The starting design was an antibody Fv against a DUF1971 domain-containing protein from Alphaproteobacteria.

Target: MPRWPEGLVAYRRSPEFTEDTIPGGLLKAHATKPGVWAKLHVLAGSLRFRDLQNGEELLLSEGVHPQIFPASLHEVEPCGPIRFFVEFYKPQ

Starting Fv: VH: DVQLQESGPGLVKPSQSLSLTCSVTGYSISSGAAWSWIRQFPGNKLEWMGYITVTGRINFNPSLKSRFSITRDTSKNQFFLKLNSVTTEDTATYYCTRSSETSGGIDFWGQGTSVTVSS VL: DIQLTQTTSSLSASLGDRVTISCRASQDAFDFLNWYQQKPDGTVKLLIYYADNLASGVPSRFTASGSGRDYSLAISNLEQEDIATYFCQQDFSIPTTFGGGTKLEIK

The predicted pose of the binder on its target:
Amino acid sequence: MPRWPEGLVAYRRSPEFTEDTIPGGLLKAHATKPGVWAKLHVLAGSLRFRDLQNGEELLLSEGVHPQIFPASLHEVEPCGPIRFFVEFYKPQ
Amino acid sequence: DVQLQESGPGLVKPSQSLSLTCSVTGYSISSGAAWSWIRQFPGNKLEWMGYITVTGRINFNPSLKSRFSITRDTSKNQFFLKLNSVTTEDTATYYCTRSSETSGGIDFWGQGTSVTVSS
Amino acid sequence: DIQLTQTTSSLSASLGDRVTISCRASQDAFDFLNWYQQKPDGTVKLLIYYADNLASGVPSRFTASGSGRDYSLAISNLEQEDIATYFCQQDFSIPTTFGGGTKLEIK
């Protein structure tokens, strides 16, 4: 598992999403832009996270998950009712 | 070579159901990110109708509500559109498409099939 | 729903020119913005994904930029084969939506 780097700064935050409002880009497999990391902030419920490069699945419960790395192919899926948002990071 | 080919009737009467088939060759519909139906109205406006993902998860355009359904038959490598209670406003060119598992964009489009809803 | 506006519905340019096609979203699309080329025969091809990434097989004279609500596609050194209608698409919010298209003609 790659390690979350030191020195990243948050520069953008998504709106809060529910199981009814999750972006299509997150529901379908996609790769993040080069140089962009992201944290998944689960406020209530659970998200299934799939790393499509290695086939791993994780269940992300309430909390802050630094799970998204640059150019990594992934998708997310709600496990029932969910509240979460995405916080984007880049190097200074 | 990945190819998508729409098939079905070109003319449907109002209040009937429209059924279309997308036949896929050169790629398994059990792979990829999502398989979708998109239509283009006279005047060029594009409308996403819905998709089915490789895990079988479905999302629809809310504007279509319960009129639209999407299903698949992985043994035939086909997926299907059904649109109930059509009106002349459903006259359009219908495309079946694939979203890329690497980019997320719609990287393969069928050739499109013209459907006219008329008495 | 996120609406996409391409205010220029058609434009005309000369071979070798550079043109820019704009797309404005009604709300932040968070770079989930793609560009497509539809040829006169109806065939459609992905050009750009995630705001500025060139799709496989697309010539480097196509570039794109933008974030937030404002996105653009630029075509340099226009060639005859670039006669087409260009659509933006947002895939941030369900339903995914398309701009109204910009038709490019070579004079």

Numbering is sequential along each chain. All structures here, and all gains, losses and ties in affinity, were computed rather than measured.

The light chain supplied most of the interface. Its Asp28, Asp31, Asp52 and Asp91 formed salt bridges among target Arg12, Lys28 and Lys33, while its Phe30 and Phe92 packed around target Pro15. Heavy Ala34 and Ser99 also met target Lys28.

## Design 1: light 53 and 94

Light N53V with light I94Q increased predicted affinity. Asn53 had only grazed target Lys33 and Pro34, whereas the nonpolar Val53 packed against both. Ile94 had skimmed target Ile22 and Gly24; Gln94 hydrogen-bonded to the Ile22 backbone and rested on Gly24. Either could have helped, and contacts elsewhere shifted too. This became the current lead.

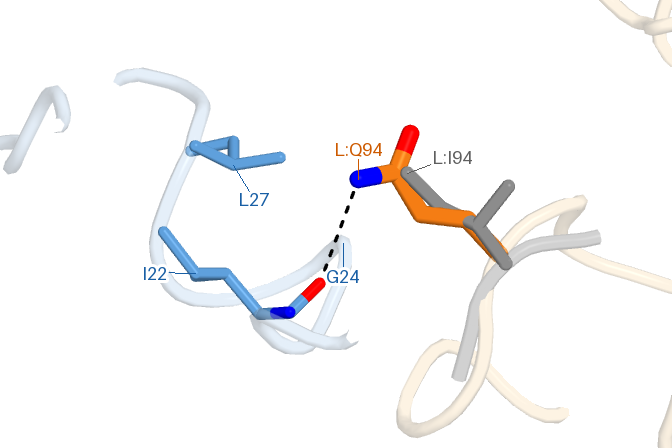
Light I94Q near target Ile22, Gly24 and Leu27, with the old side chain gray, the new one orange and target residues blue. These views use one predicted model apiece and draw its polar contacts as dashes; some don't hold up in repeat predictions, and the text doesn't count them.

## Design 2: heavy 34 and light 92

Combining heavy A34S and light F92Y was expected to reduce affinity sharply. Ala34 had packed against target Lys28, and Phe92 against target Pro15, Phe17 and Pro23. Each substitution added a hydroxyl at a packing contact, but no reliable pose emerged to show which mattered.

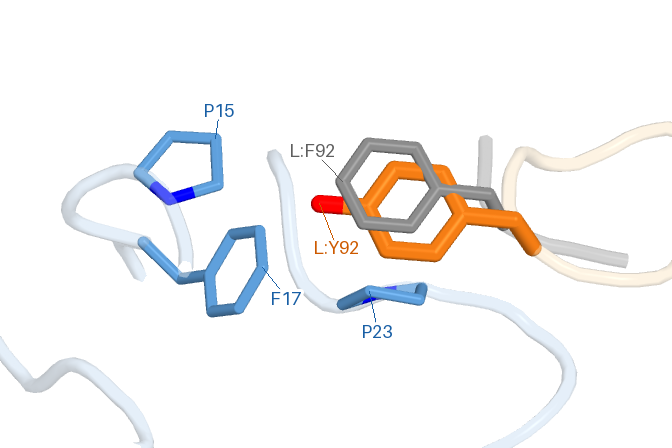
Light F92Y beside target Pro15, Phe17 and Pro23.

## Design 3: heavy 51 and 101

Predicted affinity was essentially unchanged by heavy Y51M plus heavy E101Y. Met51 kept the contact with target Lys28 and added Leu27. Tyr101 still touched target Leu73 and reached Ala29, but lost Glu101's backbone hydrogen bond with Ala31. Heavy Arg57 also lost its bond to the target Leu27 backbone. Extra packing may have offset the lost bonds, and the current lead stayed.

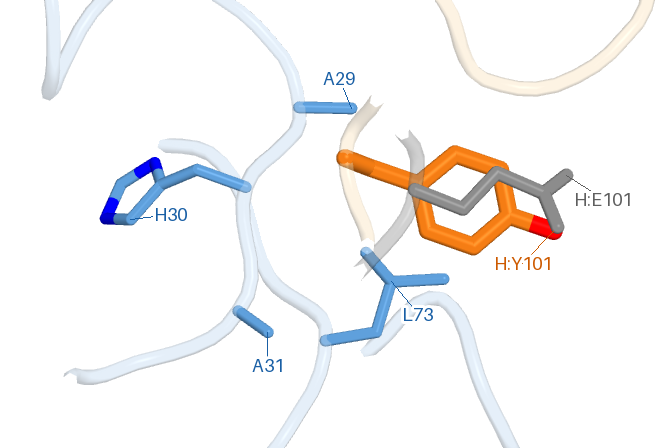
Heavy E101Y with target Ala29, His30, Ala31 and Leu73.

## Design 4: heavy 57 and light 92

Heavy R57V and light F92P together caused a large decrease in predicted affinity. Besides bonding to target Leu27, Arg57 had packed against target Glu77, although it lay near the like-charged Arg50. Valine cannot donate that side-chain hydrogen bond, and proline removed the aromatic ring at 92. The pose was uncertain, so these explanations are inferences.

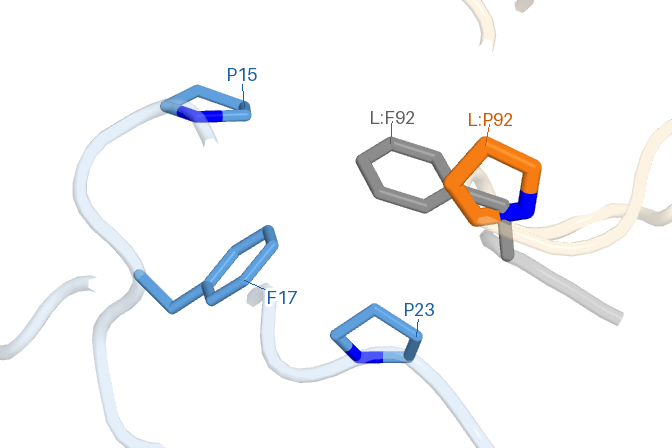
Light F92P next to target Pro15, Phe17 and Pro23.

## Design 5: leucine at both positions

With heavy R57L and light F92L, predicted affinity decreased. Leucine offers hydrophobic bulk, but neither arginine's hydrogen bonding nor a flat ring to lay against the target's prolines. Either loss might have counted; the model gave no dependable placement.

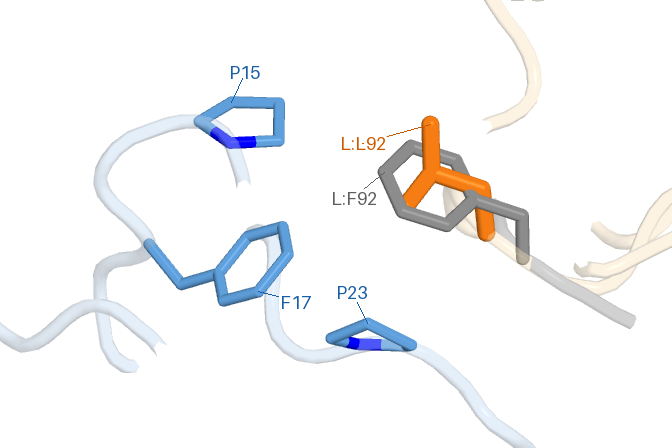
Light F92L alongside target Pro15, Phe17 and Pro23.

## Design 6: heavy 103 and light 50

The pairing of heavy S103R with light Y50T was expected to reduce affinity. Tyr50 had hydrogen-bonded to the target Ala31 backbone and packed on Lys33, a span threonine probably cannot cover. Ser103 had only brushed target Ala31, and arginine brought bulk and positive charge to that lysine-bearing loop. The new contacts could not be established.

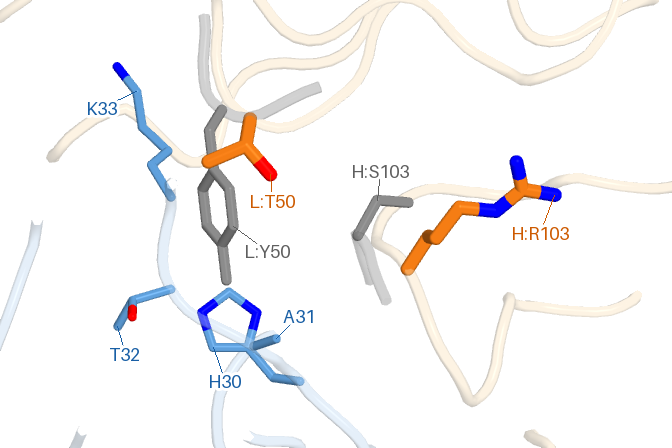
Light Y50T and heavy S103R around target His30, Ala31, Thr32 and Lys33.

## Design 7: heavy 34 and 104

Predicted affinity decreased with heavy A34I and heavy G104D. Ala34 had sat against target Lys28, and Gly104 had lightly touched target Lys28, Ala29 and His30. Larger side chains may have crowded this stretch, though there was no trustworthy pose to check.

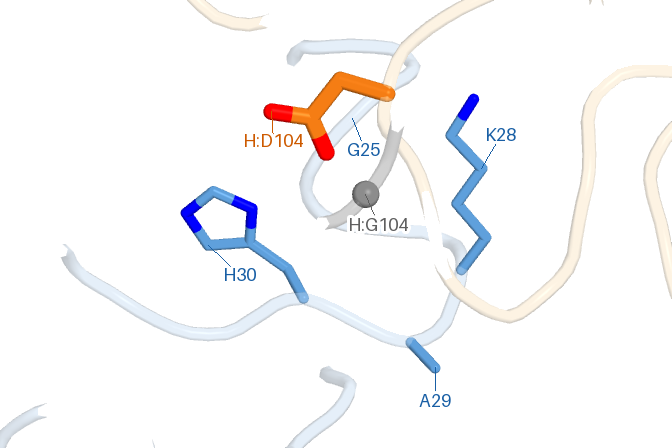
Heavy G104D near target Gly25, Lys28, Ala29 and His30.

## Design 8: heavy 32 and light 92

Heavy G32V with light F92Y was expected to enhance affinity, and became the current lead. Gly32 had made no steady contact, whereas Val32 packed against target Leu52 and Leu73. Tyr92 kept all of phenylalanine's partners. The new hydrophobic contact plausibly outweighed backbone hydrogen bonds lost at heavy Glu101 and light Asp91. Since tyrosine was tolerated here, A34S became the likelier cause of the decrease in design 2.

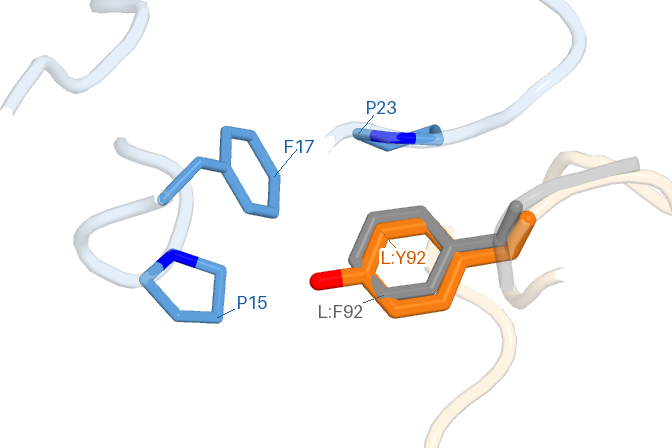
Light F92Y against target Pro15, Phe17 and Pro23.

## Design 9: heavy 51 and 57

A steep decrease in predicted affinity followed heavy Y51K plus heavy R57F. Tyr51 had packed against target Lys28, so lysine there risked repulsion. Phenylalanine could replace neither Arg57's bond to target Leu27 nor the salt bridge it now made with target Glu75. Without a credible pose, both remained possible causes.

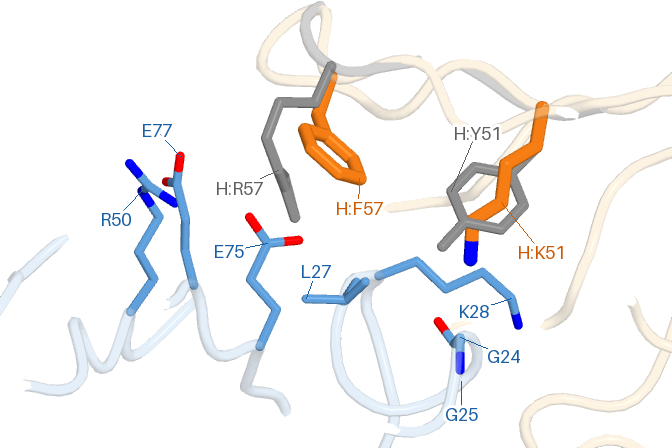
Heavy R57F and Y51K laid onto the earlier pose, with target residues including Leu27, Lys28, Arg50 and Glu75.

## Design 10: heavy 57 and light 31

Heavy R57H alongside light D31N was expected to reduce affinity greatly. Arg57 had paired with target Glu75, and Asp31 with target Arg12. Histidine is shorter and mostly neutral, and asparagine is uncharged, so both salt bridges were probably forfeited. The binding geometry was left unresolved.

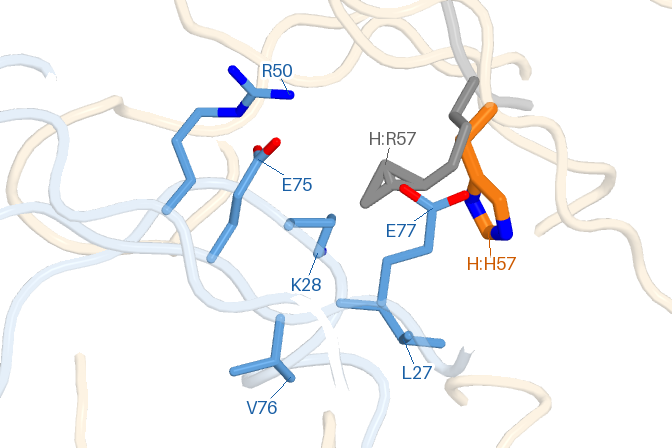
Heavy R57H among target Leu27, Arg50, Glu75 and Glu77.

## Design 11: heavy 102

On its own, heavy T102S increased predicted affinity. Thr102 had made glancing contact with target Ala31 and Leu73, while Ser102 formed a backbone-to-backbone hydrogen bond with Ala31. Removing the methyl branch may have let the loop settle closer. Heavy Arg57 also regained packing on target Glu77, and the substitution was carried forward.

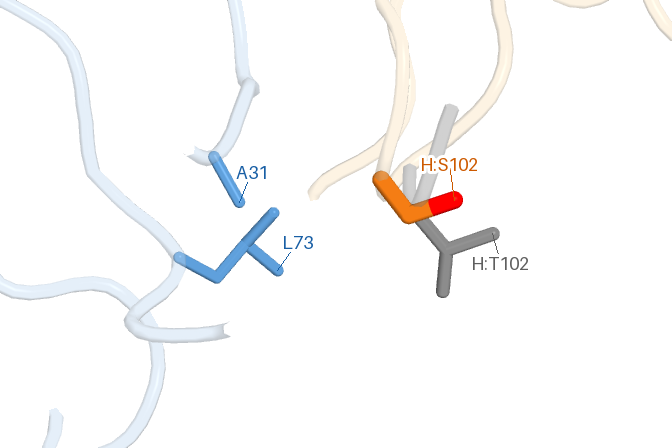
Heavy T102S beside target Ala31 and Leu73.

## Design 12: heavy 33 and light 92

Predicted affinity increased with heavy A33L and light Y92F, and both entered the current lead. Ala33 had lacked a steady partner, and Leu33 just reached target Ala29 and Leu73. Either ring at 92 packed on target Phe17 and Pro23. Such small differences did not clearly explain the gain.

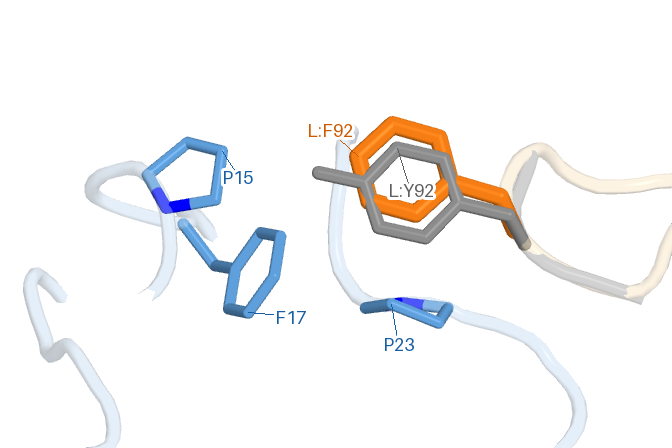
Light Y92F with target Pro15, Phe17 and Pro23.

## Design 13: heavy 51 and light 32

Together, heavy Y51L and light F32S were expected to enhance affinity. Tyr51 had packed on target Leu27 and Lys28, but Leu51 only grazed Lys28. Ser32 gave up Phe32's contact with target Pro23. The contacts did not account for the result, since both positions lost packing. Both substitutions were kept.

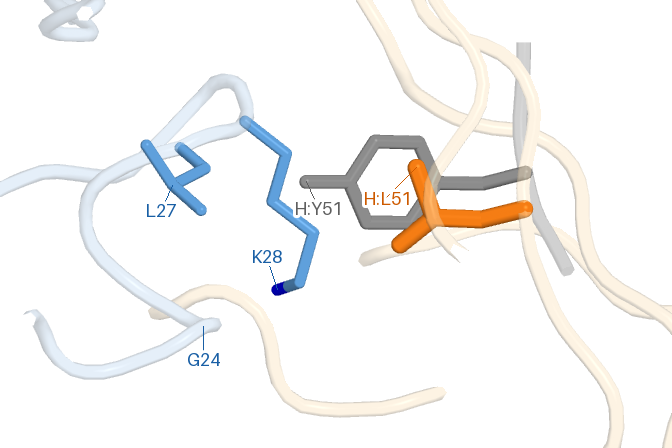
Heavy Y51L near target Gly24, Leu27 and Lys28.

## Design 14: heavy 103 and light 52

Heavy S103N combined with light D52W decreased predicted affinity substantially. Tryptophan removed the charge that had paired Asp52 with target Lys33, and asparagine added bulk where Ser103 had skirted target His30 and Ala31. Losing the salt bridge was a plausible cause, but the complex could not be modelled reliably.

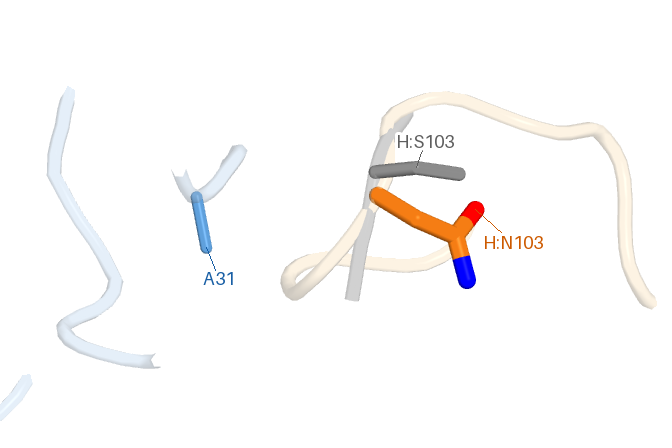
Heavy S103N laid onto the earlier pose, beside target Ala31.

## Design 15: light 28 and 91

Light D28K with light D91F was expected to reduce affinity severely. Asp28 no longer had a steady contact, though lysine reversed its charge near a basic surface. Phe91 could not replace Asp91's salt bridge with target Lys28. No convincing pose was found to separate these effects.

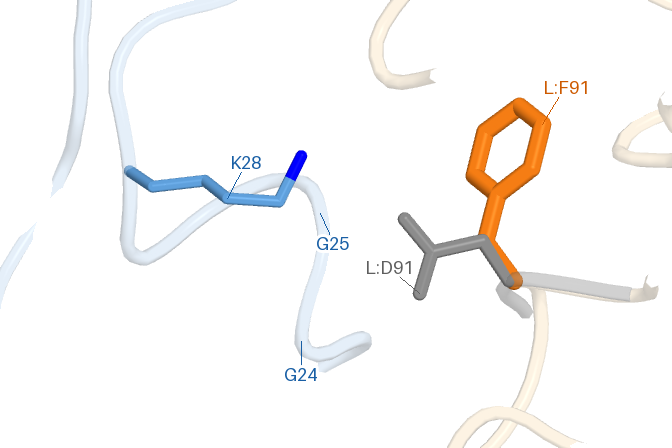
Light D91F laid onto the earlier pose, near target Gly24, Gly25 and Lys28.

## The resulting Fv

Design 13 was the best overall, with a confidently modelled interface and a large increase in predicted affinity over the start. It carried heavy G32V, A33L, Y51L and T102S, and light F32S, N53V and I94Q.

Final Fv: VH: DVQLQESGPGLVKPSQSLSLTCSVTGYSISSVLAWSWIRQFPGNKLEWMGLITVTGRINFNPSLKSRFSITRDTSKNQFFLKLNSVTTEDTATYYCTRSSESSGGIDFWGQGTSVTVSS VL: DIQLTQTTSSLSASLGDRVTISCRASQDAFDSLNWYQQKPDGTVKLLIYYADVLASGVPSRFTASGSGRDYSLAISNLEQEDIATYFCQQDFSQPTTFGGGTKLEIK

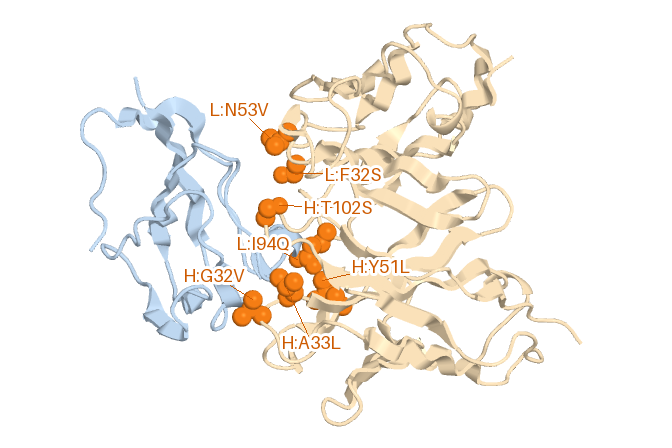
The final complex, with the target pale blue, the binder pale orange and side chains differing from the start as orange spheres.

The predictions favored acidic side chains at light 31, 52 and 91, facing target Arg12, Lys33 and Lys28. They also favored arginine at heavy 57, bonding to the target Leu27 backbone and pairing with a nearby glutamate. Packing came from aromatics at light 30 and 92 around target Pro15, light Tyr50 and Val53 along target Lys33, and heavy Val32 on target Leu52. Light Gln94 and Tyr50 supplied hydrogen bonds to the target backbone.

Small residues looked preferable at heavy 34 (alanine) and 102 to 104, while heavy 51 and light 32 did not need rings. The predictions argued against removing the salt bridges, replacing heavy Arg57 or losing the rings at light 50 and 92. Only T102S was tested alone, so the other preferences rest on paired substitutions and modelled contacts.